Designing a nanobody against an HPt domain-containing protein

The nanobody covers a helical surface of its target, an HPt domain-containing protein, where leucines, a phenylalanine and a proline lie among serines and arginines. All structures and binding outcomes here are computed, not measured.

Target: MSKDPDPTPEATALEPCKLTVLADELGDSTPALRFLSTYLSMLPDRMLRISNALCRHDVDASIDAILSLKVSSAMVGALETEDQCRAIELMIREDHFDSAVEAFPALQNSTDRCFAAGPQLLGKARESLCQSRIPRTT

Starting nanobody: EVQLQASGGGLVQAGGSLRLSCAASRSISSLIYMGWYRQAPGKQRELVASIFSNGGTYYPDSVKGRFAISRDNAENTVYLQMNSLKPEDTAVYYCNTIDDDFEEFWGQGTQVTVSS

Predicted complex (target, then binder):
């Protein structure tokens, strides 16, 4: 019975350290894992909202949508996604919507990698999140 | 404890369709995540479709538009409809789930072979 498949591929899209910090602060990994599961489940809708708002050149909707993704990405350790959201946020605030639209595919690629890595972190990383050494990259 | 049974694999010509089934031993409405993965010889296992309890779905670009995940709560079964199959879709397909205590369970694989 296959309960533990082969080791996950290298999953740098989500840095476990952020979830470990959250779990430590709450004294329990379960709320941190719920936050990650909610983050993943909302990604498709959040990406659609960003795309629609950018296409309409709607500054207020674009900022609301991009900040929602940026903040949640920071909390779950999706650092590349967070950085890309920060860059797009700046483009929107400078009224450079063409640049923001051009940057959107890279954001989509980053969130796709979060989907690829995230479920394995949800299922196996209860114990890995409790691995509390905040390492350099070793 | 959740047990998963994946089925529906087989041999199909390029351009054809298959539907995989993943039957769960308990109500799928109590599971936060169900996913389909595949692994071709010599390659790493990769996600091909996922569905969360709130209905959110995800597909990587390699299968988007061709594959569709769905669930049937009455049958406790999650399906993967695979259309427009290509030889590069040849792999062993696995389903998994994550329950509301964040425990992960995997089914045994089912072979899909797409001939050119």
């Amino acid at each position: 019975m296959s309960k533990d498949p082969d080791p996950t591929p290298e999953a740098t899209a989500l840095e476990p350290c952020k979830l470990t910090v959250l779990a430590d602060e709450l004294g329990d990994s379960t709320p941190a894992l719920r936050f990650l599961s909610t983050y993943l489940s909302m990604l498709p809708d959040r990406m659609l909202r960003i795309s629609n708002a950018l296409c309409r050149h709607d500054v207020d909707a674009s900022i609301d949508a991009i900040l929602s993704l940026k903040v949640s990405s920071a909390m779950v350790g999706a650092l590349e996604t967070e950085d890309q959201c920060r860059a797009i946020e700046l483009m929107i605030r400078e009224d450079h919507f063409d640049s923001a639209v051009e940057a959107f595919p890279a954001l989509q690629n980053s969130t796709d990698r979060c989907f690829a890595a995230g479920p394995q972190l949800l299922g196996k990383a209860r114990e890995s999140l409790c691995q509390s050494r905040i390492p350099r990259t070793t | 404890e959740v047990q998963l049974q994946a089925s529906g694999g087989g041999l199909v010509q390029a351009g054809g369709s298959l539907r995989l089934s993943c039957a769960a031993s308990r109500s799928i409405s109590s599971l936060i995540y169900m996913g389909w993965y595949r692994q071709a010889p010599g390659k790493q296992r990769e996600l091909v479709a996922s569905i969360f309890s709130n209905g959110g779905t995800y597909y990587p670009d390699s299968v988007k538009g061709r594959f569709a995940i769905s669930r049937d709560n009455a049958e406790n079964t999650v399906y993967l409809q695979m259309n427009s199959l290509k030889p590069e879709d040849t792999a062993v397909y696995y389903c998994n789930t994550i329950d509301d205590d964040f425990e992960e369970f995997w089914g045994q694989g089912t072979q899909v072979t797409v001939s050119s």

Numbering is sequential along each chain, not by an antibody scheme. Substituted residues always belong to the binder, and the residues they touch to the target. Each variant is built on and compared with the best design so far, the incumbent.

Problem. Tyr58, in the binder's CDR2 loop, rests on target Asp112 and Phe115, while Glu104 in CDR3 grazes Gly123. Will valine in place of Tyr58 and tyrosine in place of Glu104 let the binder engage the target more strongly?

Solution. No, less strongly, the prediction says, so the starting design stays. No reliable pose emerges, though valine may be too short to replace the ring.

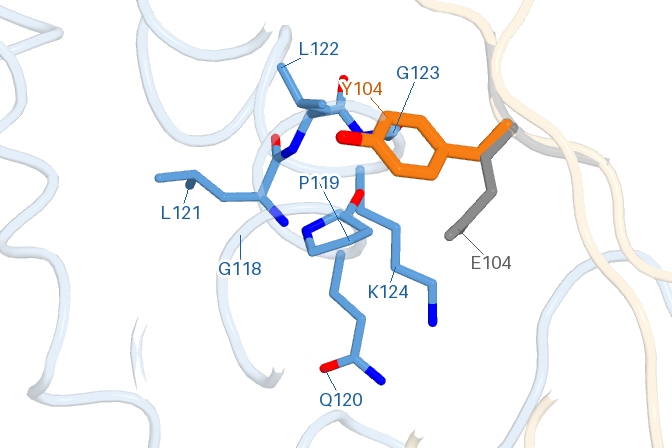
Tyrosine in place of Glu104, overlaid on the earlier pose near target Gly123 and Lys124, with the old side chain gray, the new orange and the target blue. Throughout, dashed lines are the polar contacts of just the one model drawn; the description keeps to bonds found in a majority of the models.

Problem. Phe52 in CDR2 touches target Leu40, Ser41 and Phe115, and Phe102 in CDR3 touches Thr30, Leu33, Arg34 and Leu122. Is the variant with tyrosine in place of Phe52 and glutamate in place of Phe102 a stronger binder?

Solution. No, it is predicted to be far weaker, and its placement is uncertain. Both substitutions bring polar groups toward leucines, which is probably costly.

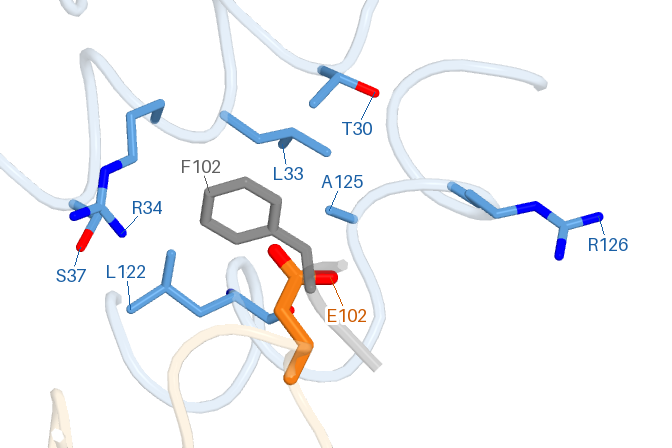
Glutamate in place of Phe102, with target Leu33, Arg34 and Leu122.

Problem. Beside Phe52 and its Leu40, Ser41 and Phe115 contacts, binder Ser53 has no lasting partner. Do tryptophan in place of Phe52 and aspartate in place of Ser53 leave binding intact?

Solution. Yes, and they greatly improve predicted binding, making this the incumbent. Trp52 keeps the old contacts and reaches Gly118 and Leu122, while Asp53 finds no steady partner. The pose shifts, binder Glu103 forms a salt bridge with Arg126, and Phe102 leaves Thr30 and Leu122. The larger ring plausibly fills the surface better, though Asp53 may contribute.

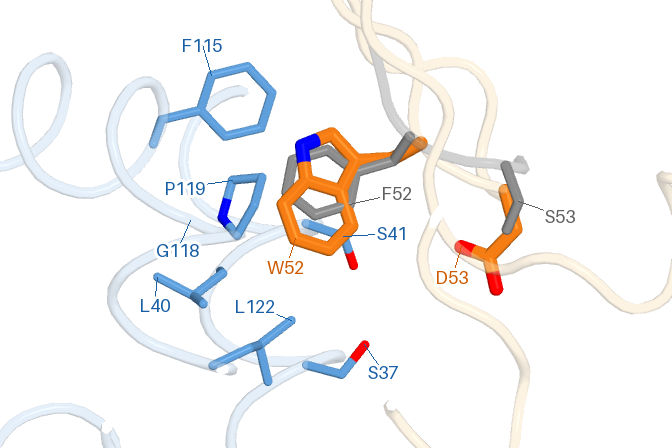
Tryptophan in place of Phe52 and aspartate in place of Ser53, with target Leu40, Phe115 and Leu122.

Problem. Gly56 in CDR2 grazes target Phe115, and Asp101 in CDR3 grazes Arg126. Phe102 lies against Leu33 and Arg34, with a backbone hydrogen bond to Arg126. Will alanine in place of Gly56, asparagine in place of Asp101 and proline in place of Phe102 strengthen engagement?

Solution. Yes, modelled engagement is stronger, and all three carry forward. Ala56 settles against Phe115, Asn101 brushes Thr30, Arg34 and Arg126, and Pro102 keeps Leu33 and the backbone bond. Trp52 gains Ser37, although the Glu103 salt bridge disappears. An added methyl group and stiffer loops could each help.

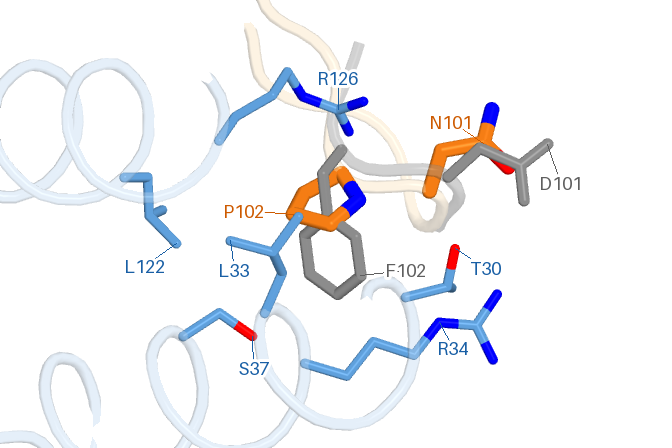
Proline in place of Phe102 and asparagine in place of Asp101, with target Leu33, Arg34 and Arg126.

Problem. Trp52 now spans target Ser37, Leu40, Ser41, Phe115, Gly118 and Leu122, while Asn101 touches lightly and Pro102 rests on Leu33. Is the variant with phenylalanine in place of Trp52, aspartate in place of Asn101 and phenylalanine in place of Pro102 a stronger binder?

Solution. No, it is predicted to be weaker. In a shifted pose, Asp101 makes a backbone bond to Arg126 and Phe102 covers more surface, but Phe52 loses Ser37, Gly118 and Leu122. The CDR3 gains apparently cannot replace tryptophan's reach or proline's rigidity.

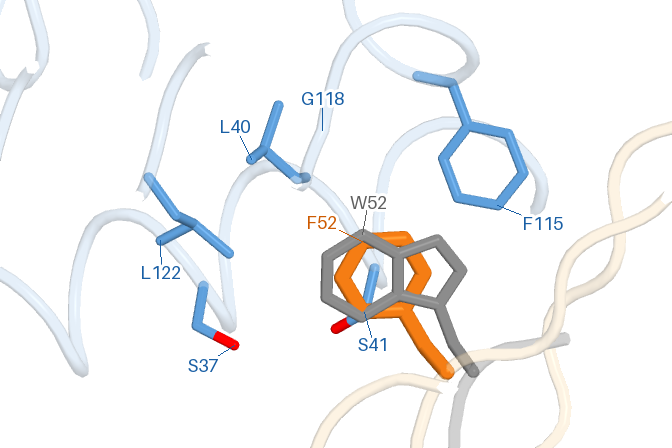
Phenylalanine in place of Trp52, with target Leu40, Phe115 and Gly118.

Problem. Tyr33 in CDR1 sits on target Pro119, and Ala56 on Phe115. Does phenylalanine in place of both Tyr33 and Ala56 leave binding intact?

Solution. No, it severely impairs computed binding. Both contacts persist and Phe56 adds Pro44 and Asp45, while the binder's framework Leu47 loses Ala116. A bulky ring beside charged Asp45 may fit poorly.

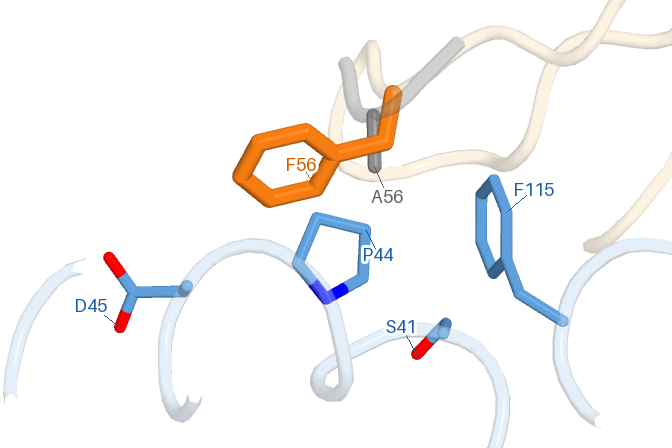
Phenylalanine in place of Ala56, with target Pro44, Asp45 and Phe115.

Problem. Thr57 in CDR2 skims target Phe115, and Pro102 meets Leu33 and Arg126. Will asparagine in place of Thr57 and leucine in place of Pro102 let the binder engage more strongly?

Solution. No, about as strongly by prediction, so the incumbent stays. Asn57 still skims Phe115, and Leu102 keeps proline's contacts and adds Arg34. Asn101 gains a backbone bond to Arg126, while Trp52 loses Ser37. Leucine seems an adequate nonpolar substitute.

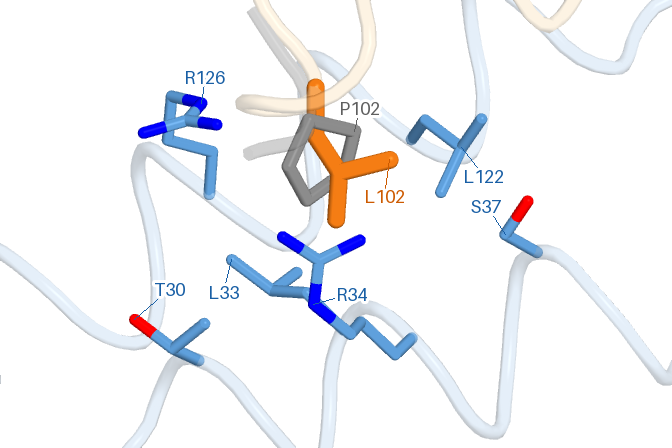
Leucine in place of Pro102, with target Leu33, Arg34 and Arg126.

Problem. Trp52 covers the patch around target Leu40, Tyr58 lies on Phe115 and Ala116, and Asn101 brushes Thr30 and the arginines. Is the variant with methionine in place of Trp52, glutamate in place of Tyr58 and glutamine in place of Asn101 a stronger binder?

Solution. No, it is computed to be much weaker, with no dependable pose. Removing two aromatic rings from around Phe115 is a likely cause.

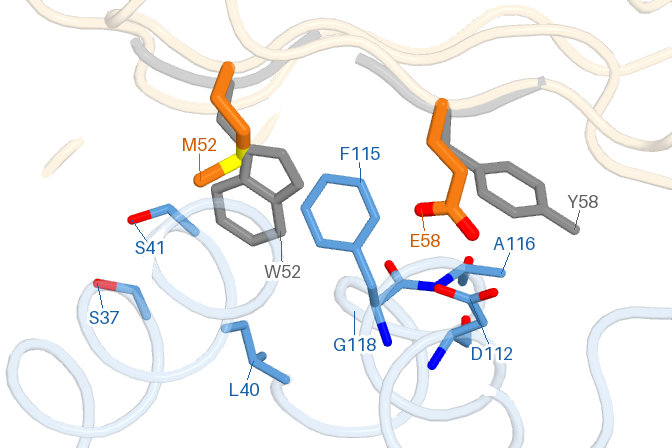
Methionine in place of Trp52 and glutamate in place of Tyr58, overlaid on the earlier pose near target Leu40, Asp112 and Phe115.

Problem. Ile32 in CDR1 grazes target Ser37, Tyr33 meets Pro119, and Pro102 meets Leu33 and Arg126. Do aspartate in place of Ile32 and phenylalanine in place of both Tyr33 and Pro102 leave binding intact?

Solution. No, they impair predicted binding. Yet Asp32 forms a salt bridge with Arg34 and a hydrogen bond to Ser37, Phe33 keeps Pro119, and Phe102 adds Arg34, Ser37 and Leu122. Leu47 loses Ala116 and Trp52 loses Ser37, but the contacts do not readily explain the decline.

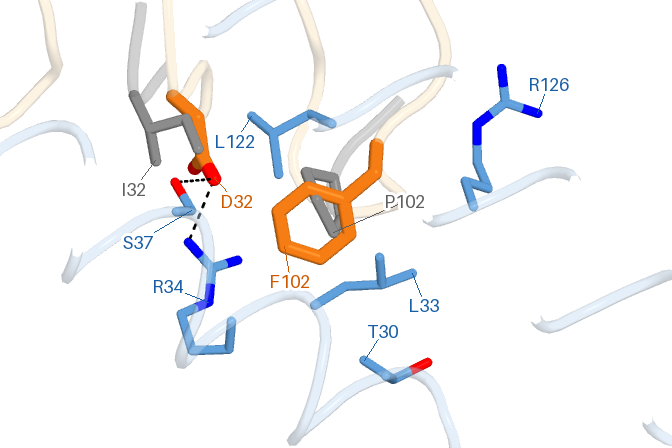
Phenylalanine in place of Pro102 and aspartate in place of Ile32, with target Leu33, Arg34 and Ser37.

Problem. Asn54 in CDR2 rests on target Ser41 and hydrogen bonds to its backbone, while Tyr58 covers Phe115 and Ala116. Will lysine in place of Asn54 and threonine in place of Tyr58 strengthen engagement?

Solution. No, modelled engagement weakens. Lys54 only brushes Ser41, Met42 and Asp45, Thr58 scarcely reaches Phe115, and Trp52 loses Ser37 and Leu122. Gains elsewhere, including a hydrogen bond from Asp53 to Ser41, seem insufficient to offset the looser fit.

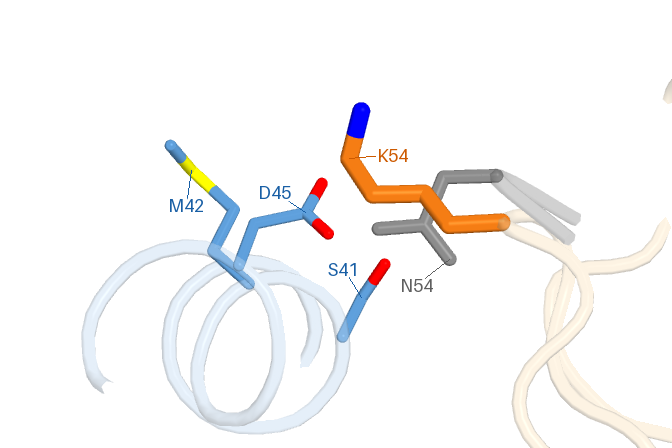
Lysine in place of Asn54, with target Ser41, Met42 and Asp45.

Problem. Tyr58 lies on target Phe115 and Ala116, and Asn96 in CDR3 skims Pro119. Is the variant with glutamate in place of Tyr58 and proline in place of Asn96 a stronger binder?

Solution. No, it is predicted to be far weaker and cannot be placed reliably. Glutamate may be repelled by target Asp112, and proline may distort the base of CDR3.

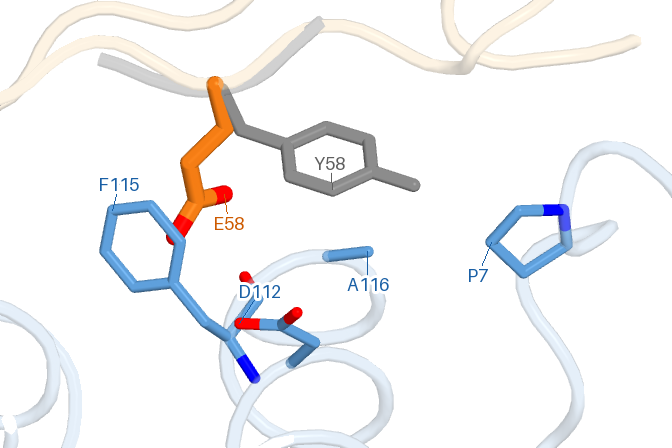
Glutamate in place of Tyr58, overlaid on the earlier pose near target Asp112, Phe115 and Ala116.

Problem. Tyr33 and CDR3's Ile98 both touch target Pro119, while Pro102 meets target Leu33 and Arg126. Does leucine in place of Tyr33, Ile98 and Pro102 leave binding intact?

Solution. Yes, predicted binding is essentially untouched, and the incumbent stays. Binder Leu33 keeps Pro119, Leu102 keeps proline's contacts, and Leu98 merely grazes Leu122. These sites appear to tolerate different nonpolar shapes.

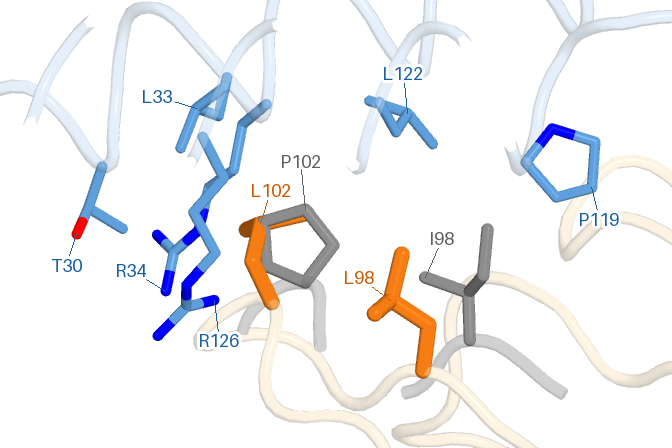
Leucine in place of Pro102 and Ile98, with target Leu33, Pro119 and Leu122.

Problem. Asp100 in CDR3 makes a backbone hydrogen bond to target Arg34, Tyr58 covers Phe115 and Ala116, and Pro102 meets Leu33 and Arg126. Will glycine in place of Tyr58, isoleucine in place of Asp100 and arginine in place of Pro102 let the binder engage more strongly?

Solution. No, far less strongly in the prediction. Gly58 hardly reaches Phe115, and Ile100 has no stable partner. Arg102 hydrogen bonds to Ser37 but presses against Arg34. Charge repulsion and lost packing probably combine.

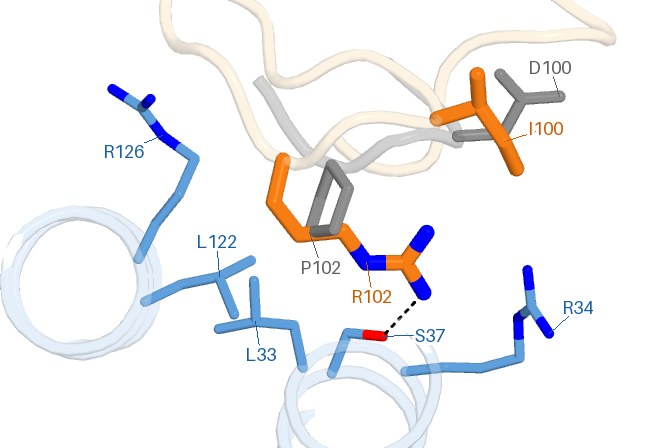
Arginine in place of Pro102 and isoleucine in place of Asp100, with target Arg34, Ser37 and Arg126.

Problem. Asn54 bonds to target Ser41, and Asn96 skims Pro119. Is the variant with glycine in place of Asn54 and isoleucine in place of Asn96 a stronger binder?

Solution. No, it is expected to be much weaker. Ile96 settles on Pro119 and binder Tyr37 bonds to Gln120, but Gly54 makes no lasting contact and Trp52 loses Ser37 and Leu122. Glycine may loosen CDR2, or isoleucine may disturb CDR3.

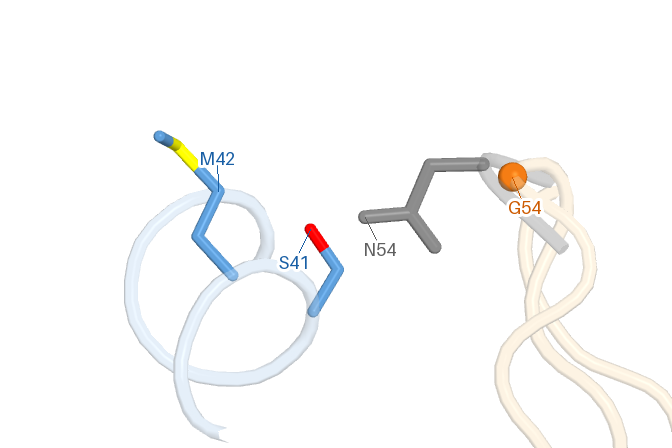
Glycine in place of Asn54, with target Ser41 and Met42.

Problem. Tyr33 rests on target Pro119, and Thr57 grazes Phe115. Do asparagine in place of Tyr33 and leucine in place of Thr57 leave binding intact?

Solution. Yes, and they improve predicted binding, giving a new incumbent. Asn33 and Leu57 touch those same partners only lightly. However, binder Leu47 and Trp52 move onto Pro119, leaving Ala116 and Leu122 respectively, and Ile98 gains Leu122. A smaller residue at 33 may let its neighbours close in, though neither substitution is tested alone.

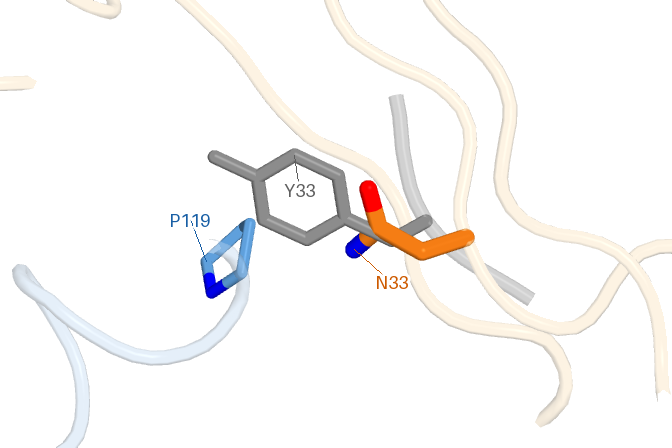
Asparagine in place of Tyr33, with target Pro119.

This last variant is the best overall, with a confidently modelled interface and far better predicted binding than the start. It carries Asn33, Trp52, Asp53, Ala56, Leu57, Asn101 and Pro102.

Final nanobody: EVQLQASGGGLVQAGGSLRLSCAASRSISSLINMGWYRQAPGKQRELVASIWDNGALYYPDSVKGRFAISRDNAENTVYLQMNSLKPEDTAVYYCNTIDDNPEEFWGQGTQVTVSS

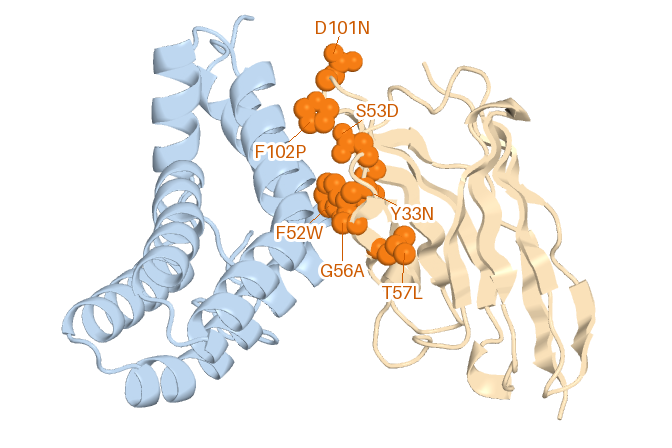
The final complex, with the target pale blue, the binder pale orange and side chains that differ from the start as orange spheres.

Because substitutions always come in groups, the lessons are inferences. The predictions favor a CDR2 built around target Phe115: tryptophan at 52 reaching from Leu40 to Pro119, a small alanine at 56, tyrosine at 58, and asparagine at 54 to hydrogen bond with Ser41. In CDR3 they favor an aliphatic residue at 98 near Pro119 and Leu122, aspartate at 100 pairing with Arg34, and proline or leucine at 102, against target Leu33 with a backbone bond to Arg126. Binder position 33 needs no ring.

The predictions disfavor either charge at 102, bulk at 56, and variants that replace Trp52, Asn54, Tyr58 or Asn96. Extra contacts alone, even a salt bridge, do not ensure better predicted binding on this surface.